A nanobody against an antibiotic biosynthesis monooxygenase

Our starting design is a nanobody that grips with its CDR3 loop, helped by CDR2. Its target is an antibiotic biosynthesis monooxygenase from unclassified Chloroflexota, possibly just one domain of it.

Target sequence: MITLTAKLTAAEGKADAMQAALVKMIAEVQAKEPGVMQYALHSVEGQPGVFFFYEQYADDAAFAAHRTTDHMKAFGAALGDLMDGRMELTRLNYIDGVKR

Starting design: QVKLEESGGGLVQAGGSLRLSCAASERTVGKYNTAWFRQAPGAEREFVAVIFRRRGRTYYADSVKGRFTISRDNAKVTVYLQMNNLKREDTAVYFCAVLPLPTSNDGEYYVGYWGQGTQVTVSS

Here is the predicted structure of the unmutated complex.
């Protein structure tokens, strides 16, 4: 299981367009990538235009495939003028959690 | 599928210079966020420099700032790493890498495609 978070900041005036691009990417992942176990988009309270993903991939192969899909290429191109700065990534190591 | 080809590696005396090149097999490398990583013998692969596809913003590892320059051909065919004032510590295999998204310099695990690597050896 590969677990990471991604924080993305929209350029000034681009928050709505960026959210639309992010939601479109989620639909592509849902339809085409059964190895993506979580791909959960959040806004960040108190920080307009800041978006946060919690992401889980079944294994290294699923994560490698995610980075090279055609819809990833399209997503990267769409982010061009929409994003401010760099996407901040943090890889997480699971310790324990509530199971329901 | 993108194939990356590095060139320009070799043997150089300390204080010397080399320029590495990275080209993609089917598309200009300049259409991608492109980075250089390196791996010294017995060490983990480490980030060196990145140039982002949009606006050409660049970032460098602290160990190479002021000595190395990443740049892109205006036709976006080739990405270069100009390495000046080389030190023995710079001896490594240097890898070209494509990042699908503009990630921070610790985003090496988010690399989409790796090159084969080119050896740089800095002698006394």
């Amino acid at each position: 299981m590969i677990t990471l978070t991604a924080k993305l900041t929209a350029a000034e005036g681009k928050a709505d367009a960026m959210q639309a691009a992010l939601v479109k990417m989620i639909a592509e992942v849902q339809a085409k990538e059964p190895g993506v176990m979580q791909y959960a988009l959040h806004s960040v309270e108190g920080q307009p235009g800041v978006f946060f993903f919690y992401e889980q991939y079944a294994d290294d192969a699923a994560f490698a495939a995610h980075r090279t899909t055609d819809h990833m290429k399209a997503f990267g191109a769409a982010l061009g003028d929409l994003m401010d700065g760099r996407m901040e990534l943090t890889r997480l190591n699971y310790i324990d959690g509530v199971k329901r | 599928q993108v194939k990356l080809e590095e060139s320009g590696g070799g043997l150089v005396q300390a204080g010397g210079s080399l320029r590495l090149s990275c080209a993609a097999s089917e598309r200009t490398v300049g259409k991608y966020n492109t980075a250089w990583f390196r791996q010294a013998p017995g060490a983990e692969r480490e980030f060196v420099a990145v140039i982002f596809r949009r606006r050409g913003r660049t970032y460098y590892a602290d160990s190479v700032k002021g000595r190395f320059t990443i740049s892109r051909d205006n036709a976006k065919v080739t990405v270069y790493l100009q390495m000046n004032n080389l030190k023995r510590e710079d001896t490594a295999v240097y890898f070209c890498a494509v990042l699908p998204l503009p990630t921070s310099n610790d985003g090496e695990y988010y690399v989409g495609y790796w090159g084969q690597g080119t050896q740089v050896t800095v002698s006394s």

Numbering is sequential along each chain, without an antibody scheme. All the structures are models, and every effect on binding is a computed judgment, with nothing measured.

In CDR3, the binder's Leu101 nestles against the target's Met72, Phe75 and Met87, while Pro102 and Ser104 hydrogen-bond to Met87, backbone to backbone. The binder's Tyr109 and Tyr110 cover the target's Phe63 and Leu89. In CDR2, Phe52 and Tyr59 lean on the target's Arg86, and Arg54 forms a salt bridge with its Asp81. This design is our first running best.

1. Y110R with Y113R is predicted to weaken binding. The binder's Tyr110 lies against the target's Phe63, Arg67, Met87 and Leu89, and Tyr113 against Thr68, but the variant has no reliable pose. A positive charge probably suits this oily patch beside Arg67 poorly.

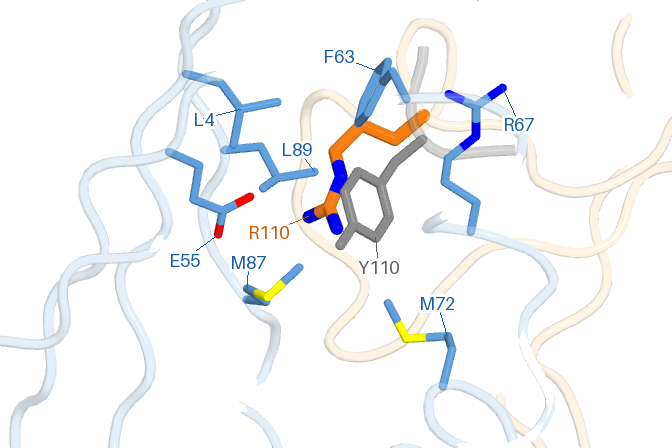
Y110R laid onto the earlier pose near the target's Phe63, Arg67 and Met87, with the old side chain gray, the new one orange and target residues blue. Each close-up shows one of several predicted models, with close polar atoms joined by dashes; a bond that most other predictions lack is treated as absent in the text.

2. L101F, T103S and D106S together rank far worse, and the placement becomes uncertain. Phenylalanine may crowd the space among the target's Met72, Phe75 and Met87, while Ser103 lacks the methyl of a threonine that touches Met87 and Leu89. Asp106 only grazes the target to begin with.

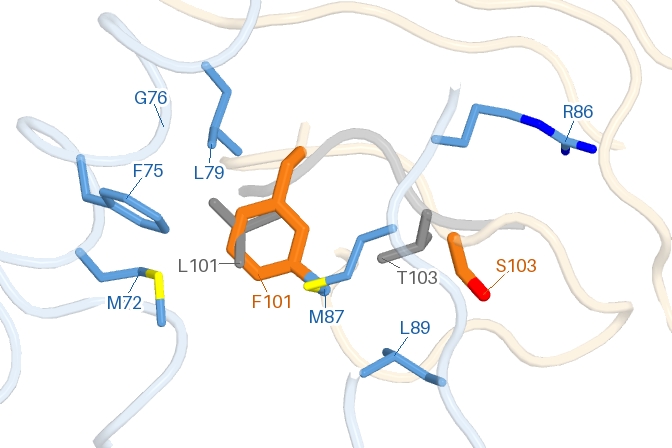
L101F and T103S with the target's Met72, Phe75, Met87 and Leu89.

3. With L101N, Y109F and G112K, the modelled interaction gets much weaker, with no dependable pose. Asn101 brings a polar amide to a hydrophobic site, Phe109 drops the tyrosine hydroxyl, and Lys112 adds charge near the target's Arg67. Any of these could be responsible.

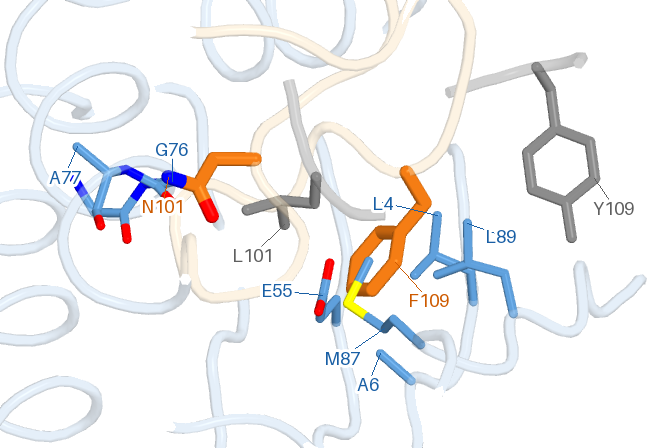
Y109F and L101N laid onto the earlier pose, with the target's Phe75, Met87 and Leu89.

4. G112A comes out ahead in the prediction and becomes the running best. Glycine and alanine both just brush the target's Arg67 and Thr68, so contacts don't explain the gain. Alanine may steady the loop by restricting its backbone.

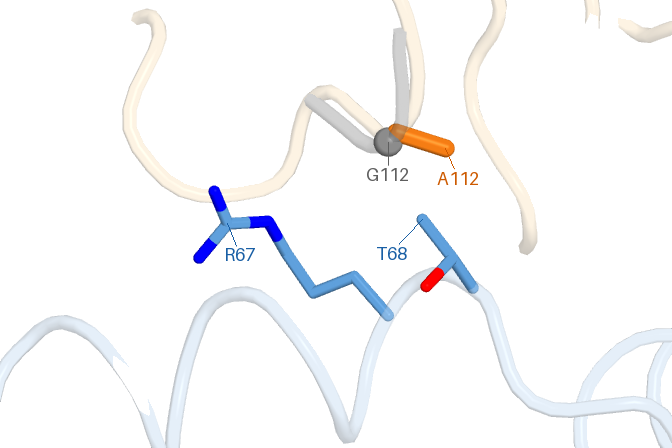
G112A beside the target's Arg67 and Thr68.

5. S104V, Y109W and Y110V are computed to be strongly unfavorable, leaving the pose unresolved. Ser104 hydrogen-bonds to the backbone of the target's Met87, and valine has no hydroxyl to contribute. Enlarging one tyrosine and shrinking the other may also spoil the fit over the target's Phe63 and Leu89.

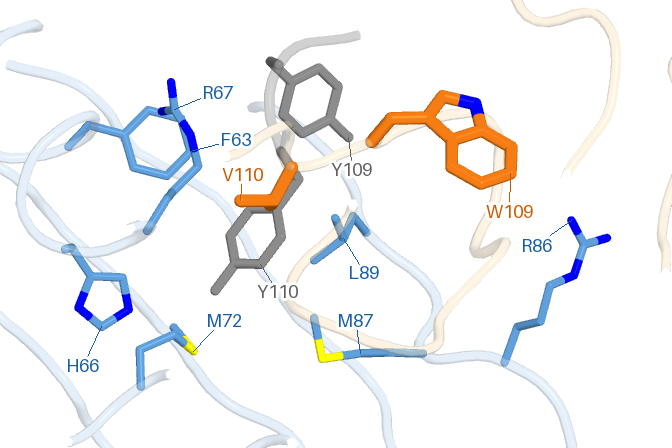
Y110V and Y109W laid onto the earlier pose, near the target's Phe63, Arg67 and Leu89.

6. P100H with L101Y falls far behind in the prediction. Pro100 and Leu101 both rest on the target's Met72, and the variant finds no convincing position. Bulky, partly polar rings are plausibly too much for this spot.

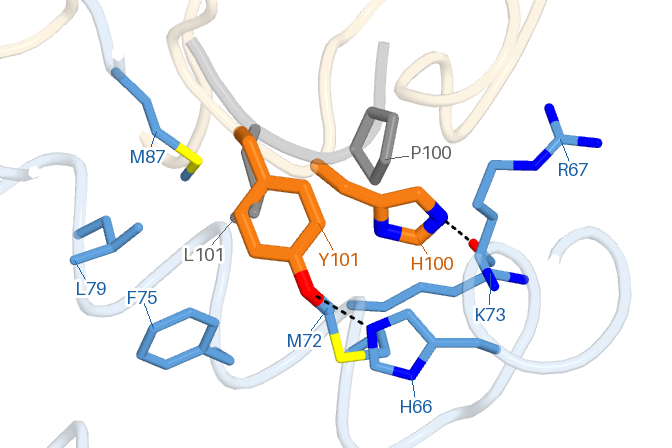
L101Y and P100H with the target's Arg67, Met72 and Phe75.

7. L101F with S104P is predicted to weaken binding sharply, again without a trustworthy pose. Phenylalanine may crowd the leucine's site, and proline has no backbone NH, which could disrupt the pairing of position 104 with the target's Met87.

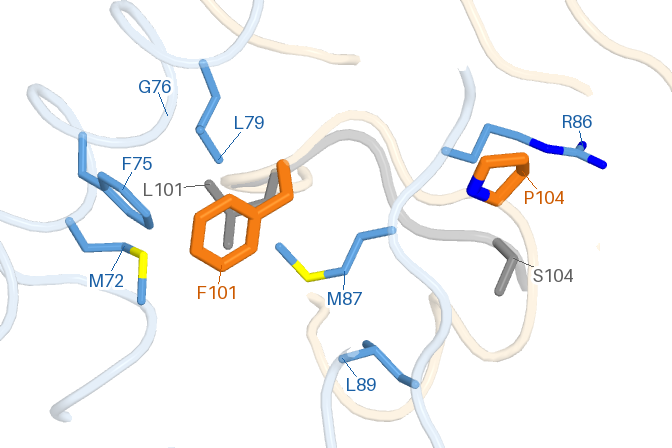
L101F and S104P with the target's Phe75, Arg86 and Met87.

8. P102F and Y110W rank far worse, and the binder cannot be placed with confidence. Pro102 touches the target's Met83 and bonds to the Met87 backbone, while Tyr110 fits between its Phe63 and Met87. Both replacements are larger, so crowding is a possible cause.

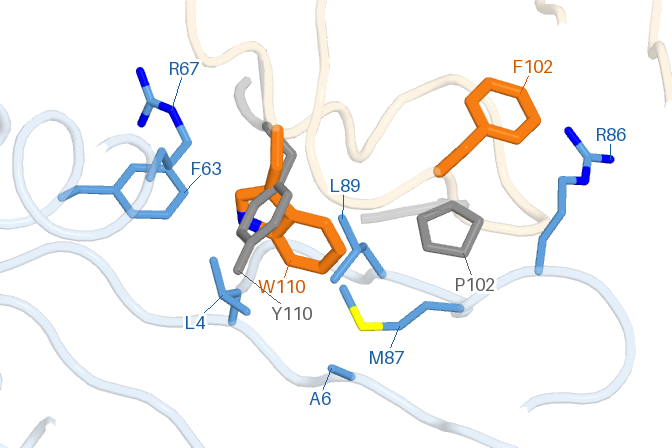
Y110W and P102F laid onto the earlier pose, with the target's Phe63, Arg86 and Met87.

9. For P100I, L101V and Y109M, the modelled interaction gets weaker. Ile100 trades the target's Arg67 for Lys73, and Val101 reaches Leu79 but leaves Met72 and Phe75. Met109 gives up the tyrosine's packing on the target's Phe63, Leu89 and Arg91 and its backbone bond to Arg67. These losses appear to outweigh new polar contacts elsewhere.

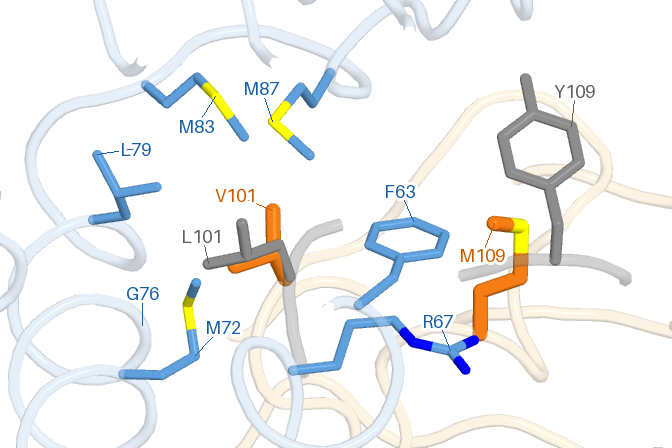
L101V and Y109M with the target's Phe63, Arg67, Leu79 and Met87.

10. R27G, R54K and T103D come out far behind in the prediction. Position 27 stays off the interface, while Lys54 gains a salt bridge with the target's Asp81, and Asp103 one with Arg86. However, the threonine's packing on the target's Met87 and Leu89 goes, as does Tyr109's on Leu89. Exposed charge pairs may be poor compensation for hydrophobic contact.

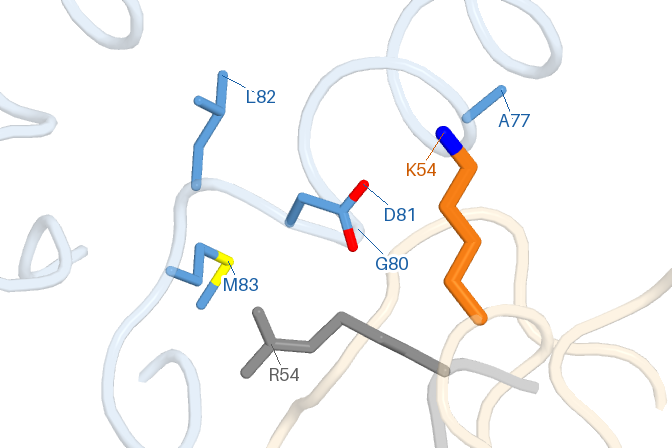
R54K near the target's Gly80 and Asp81.

11. Y59L, L101V and Y109D are computed to be unfavorable. Leu59 still touches the target's Arg86, and Val101 moves from Met72 toward Leu79 and Met83. Asp109 forms a salt bridge with the target's Arg91 but leaves Phe63 and Leu89, perhaps another poor trade of packing for charge.

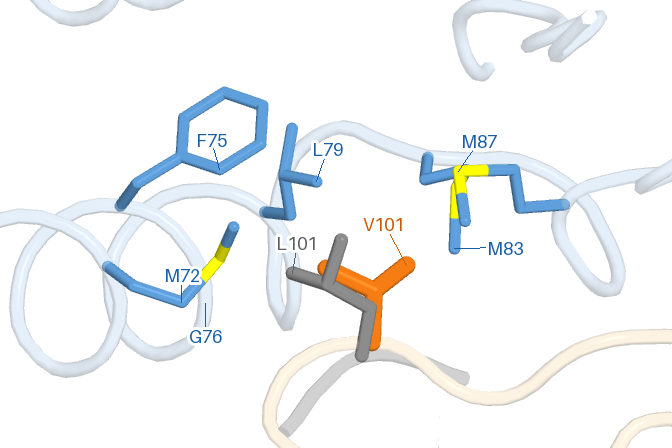
L101V among the target's Met72, Phe75, Leu79 and Met83.

12. Y32F, F52L and P100A are predicted to strengthen binding, and this variant takes over as the running best. Position 32 makes no lasting contact either way, Leu52 shifts from the target's Arg86 to Gly85, and Ala100 keeps Met72 while releasing Arg67. The binder's Arg53 gains a salt bridge with the target's Asp81. Smaller side chains may let the loops settle better, though no mutation can be credited alone.

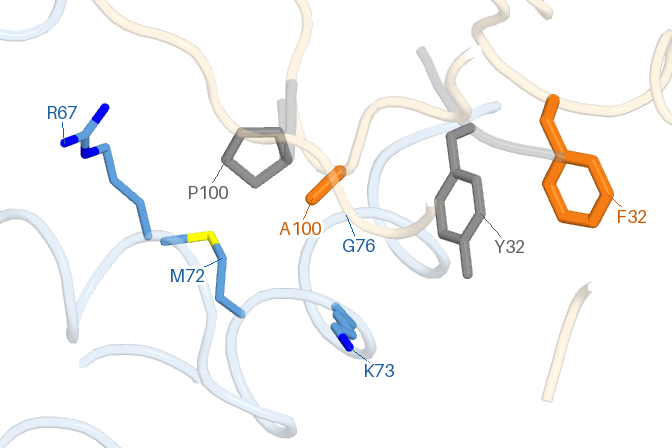
P100A and Y32F with the target's Arg67, Met72 and Lys73.

13. Y59S, P102H and E108D rank worse. Ser59 loses the target's Arg86, and His102 keeps the backbone bond to Met87 but loses Met83. In the running best, Glu108 lies on the target's Phe63 and Leu89 and pairs with Arg67 and Arg91. The shorter aspartate gives up the Arg67 bridge, so each mutation may cost something.

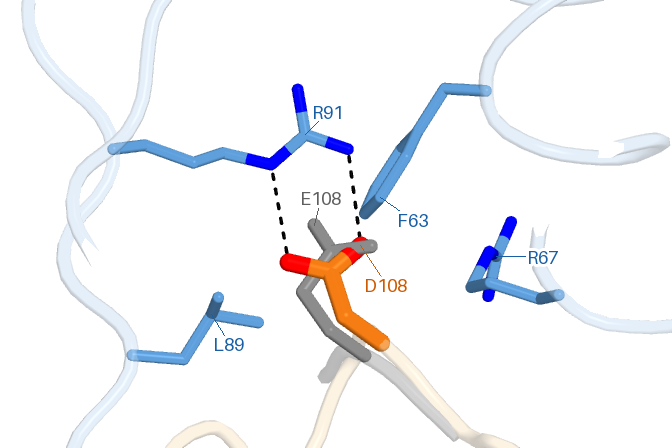
E108D with the target's Phe63, Arg67, Leu89 and Arg91.

14. L52T, S104N and Y109N leave predicted binding about the same, so the running best stays. Thr52 hydrogen-bonds to the backbone of the target's Asp84, and Asn104 keeps the Met87 bond while adding one to Leu89. By now Tyr109 contributes only a backbone bond to the target's Arg67, which asparagine preserves, and that may be why its ring is dispensable here.

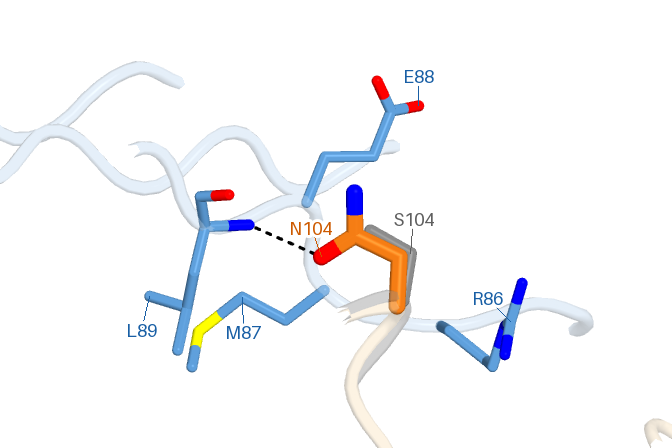
S104N along the target's Arg86, Met87, Glu88 and Leu89.

15. With L101I and Y113F, the modelled interaction gets stronger, giving a new running best. Ile101 holds the target's Met72, Phe75 and Met87 and adds Leu79, while position 113 goes from grazing Lys73 to having no steady contact. The binder's Leu52 and Ser104 also pick up the target's Arg86. Isoleucine's fuller fit is a plausible reason, though it is not tested alone.

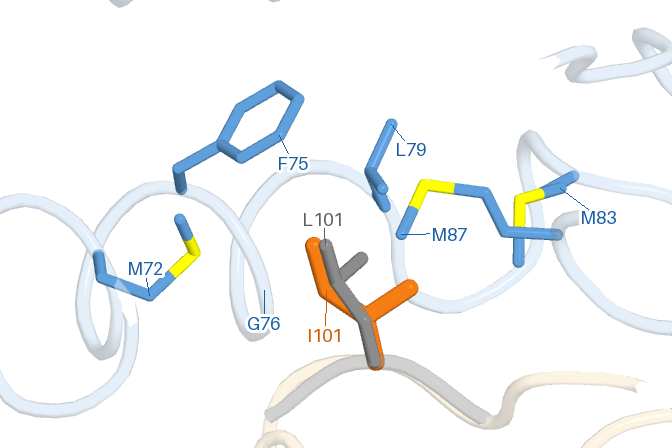
L101I among the target's Met72, Phe75, Leu79 and Met87.

16. G30S makes no real difference to the prediction and is not kept. Neither residue at this CDR1 position engages the target, and the small contact shifts elsewhere seem to balance out.

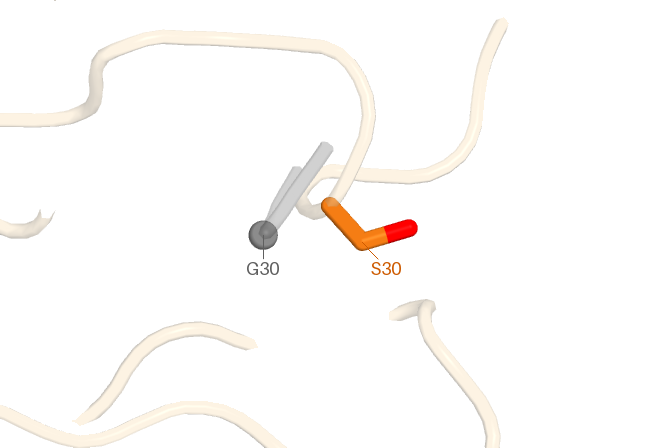
G30S, with no target residue close enough to be drawn.

17. L52I with T103N is predicted to weaken binding. Ile52 only skims the target's Gly85 and Arg86, where leucine packs. Asn103 adds contact with the target's Leu89 but loses the backbone bond to Arg86, and the binder's Glu108 leaves Leu89. A looser hold around Arg86 may be the cost.

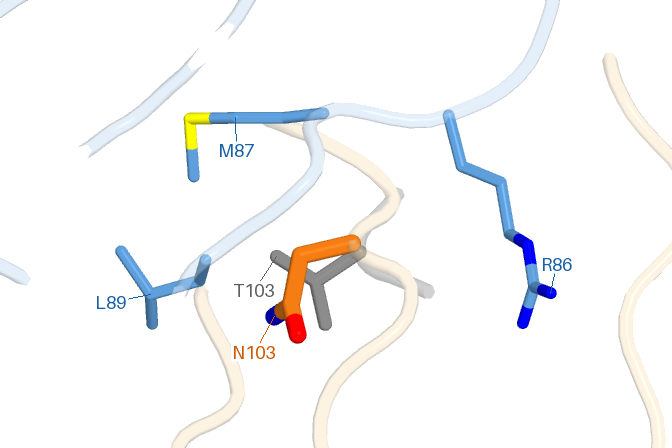
T103N with the target's Arg86, Met87 and Leu89.

18. I101L, P102V and S104T rank about level with the running best, which stands. Leu101 lets go of the target's Leu79 and Val102 of Met83, while Thr104 gains Glu88. The backbone bonds to the target's Met87 survive, which may explain the tolerance.

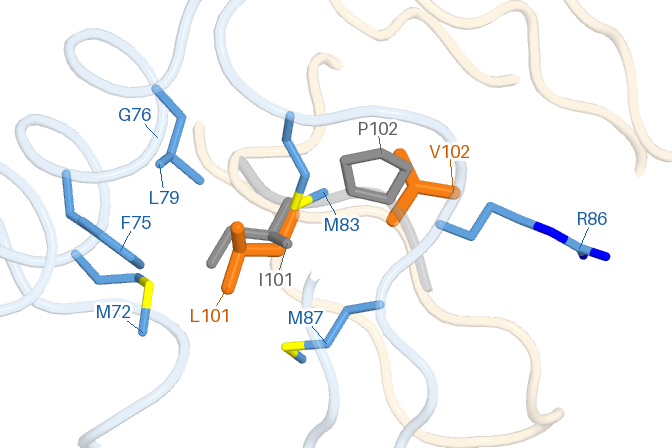
I101L and P102V with the target's Phe75, Leu79, Met83 and Met87.

19. R55G, P102V and F113Y are computed to be roughly neutral and are not carried forward. Position 55 has no steady contact before or after, Val102 again keeps the bond to the target's Met87 while losing Met83, and Tyr113 touches Lys73. Gains and losses apparently cancel.

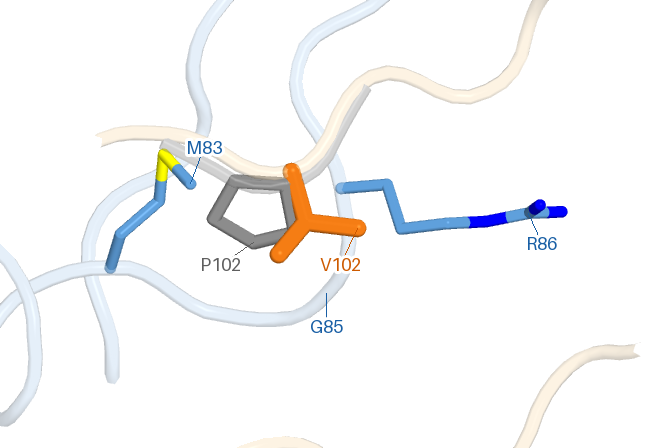
P102V near the target's Met83, Gly85 and Arg86.

The best design overall is variant 15, carrying Y32F, F52L, P100A, L101I, G112A and Y113F. It ranks far better than the start, with a confidently predicted interface.

Final design: QVKLEESGGGLVQAGGSLRLSCAASERTVGKFNTAWFRQAPGAEREFVAVILRRRGRTYYADSVKGRFTISRDNAKVTVYLQMNNLKREDTAVYFCAVLAIPTSNDGEYYVAFWGQGTQVTVSS

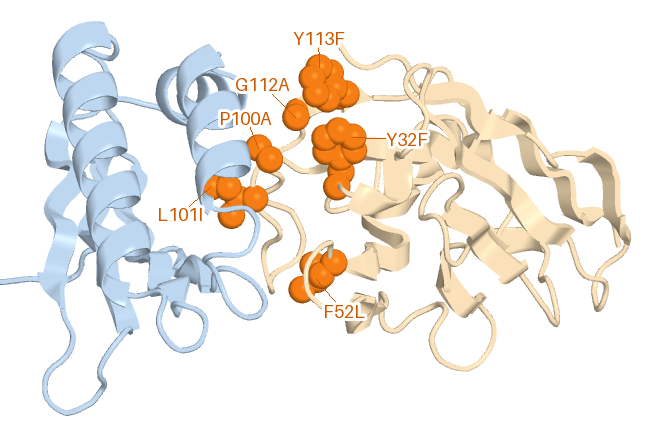
The final complex, with the target pale blue, the binder pale orange and the side chains that differ from the start as orange spheres.

So what does this target want? The predictions favor a CDR3 whose positions 102 to 104 run along the backbone of the target's Arg86 and Met87, with proline or valine at 102, threonine at 103 and a small polar residue at 104. They favor isoleucine or leucine at 101 for the target's Met72, Phe75 and Met87, tyrosine at 110 over Met87 and Leu89, and glutamate at 108 reaching Arg91. Alanine suits 112, the only gain isolated by a single mutation, and accompanies a gain at 100. In CDR2, the favored design sets Leu52 and Tyr59 against the target's Arg86, and arginines at 53, 54 and 57 against its Asp81 and Asp84.

The predictions argue against aromatic, polar or undersized residues at 101, replacing Tyr110, proline at 104, and giving up hydrophobic packing for a salt bridge. Those warnings all come from combined mutations, so they are firmest where the pattern repeats, at the binder's positions 101 and 110.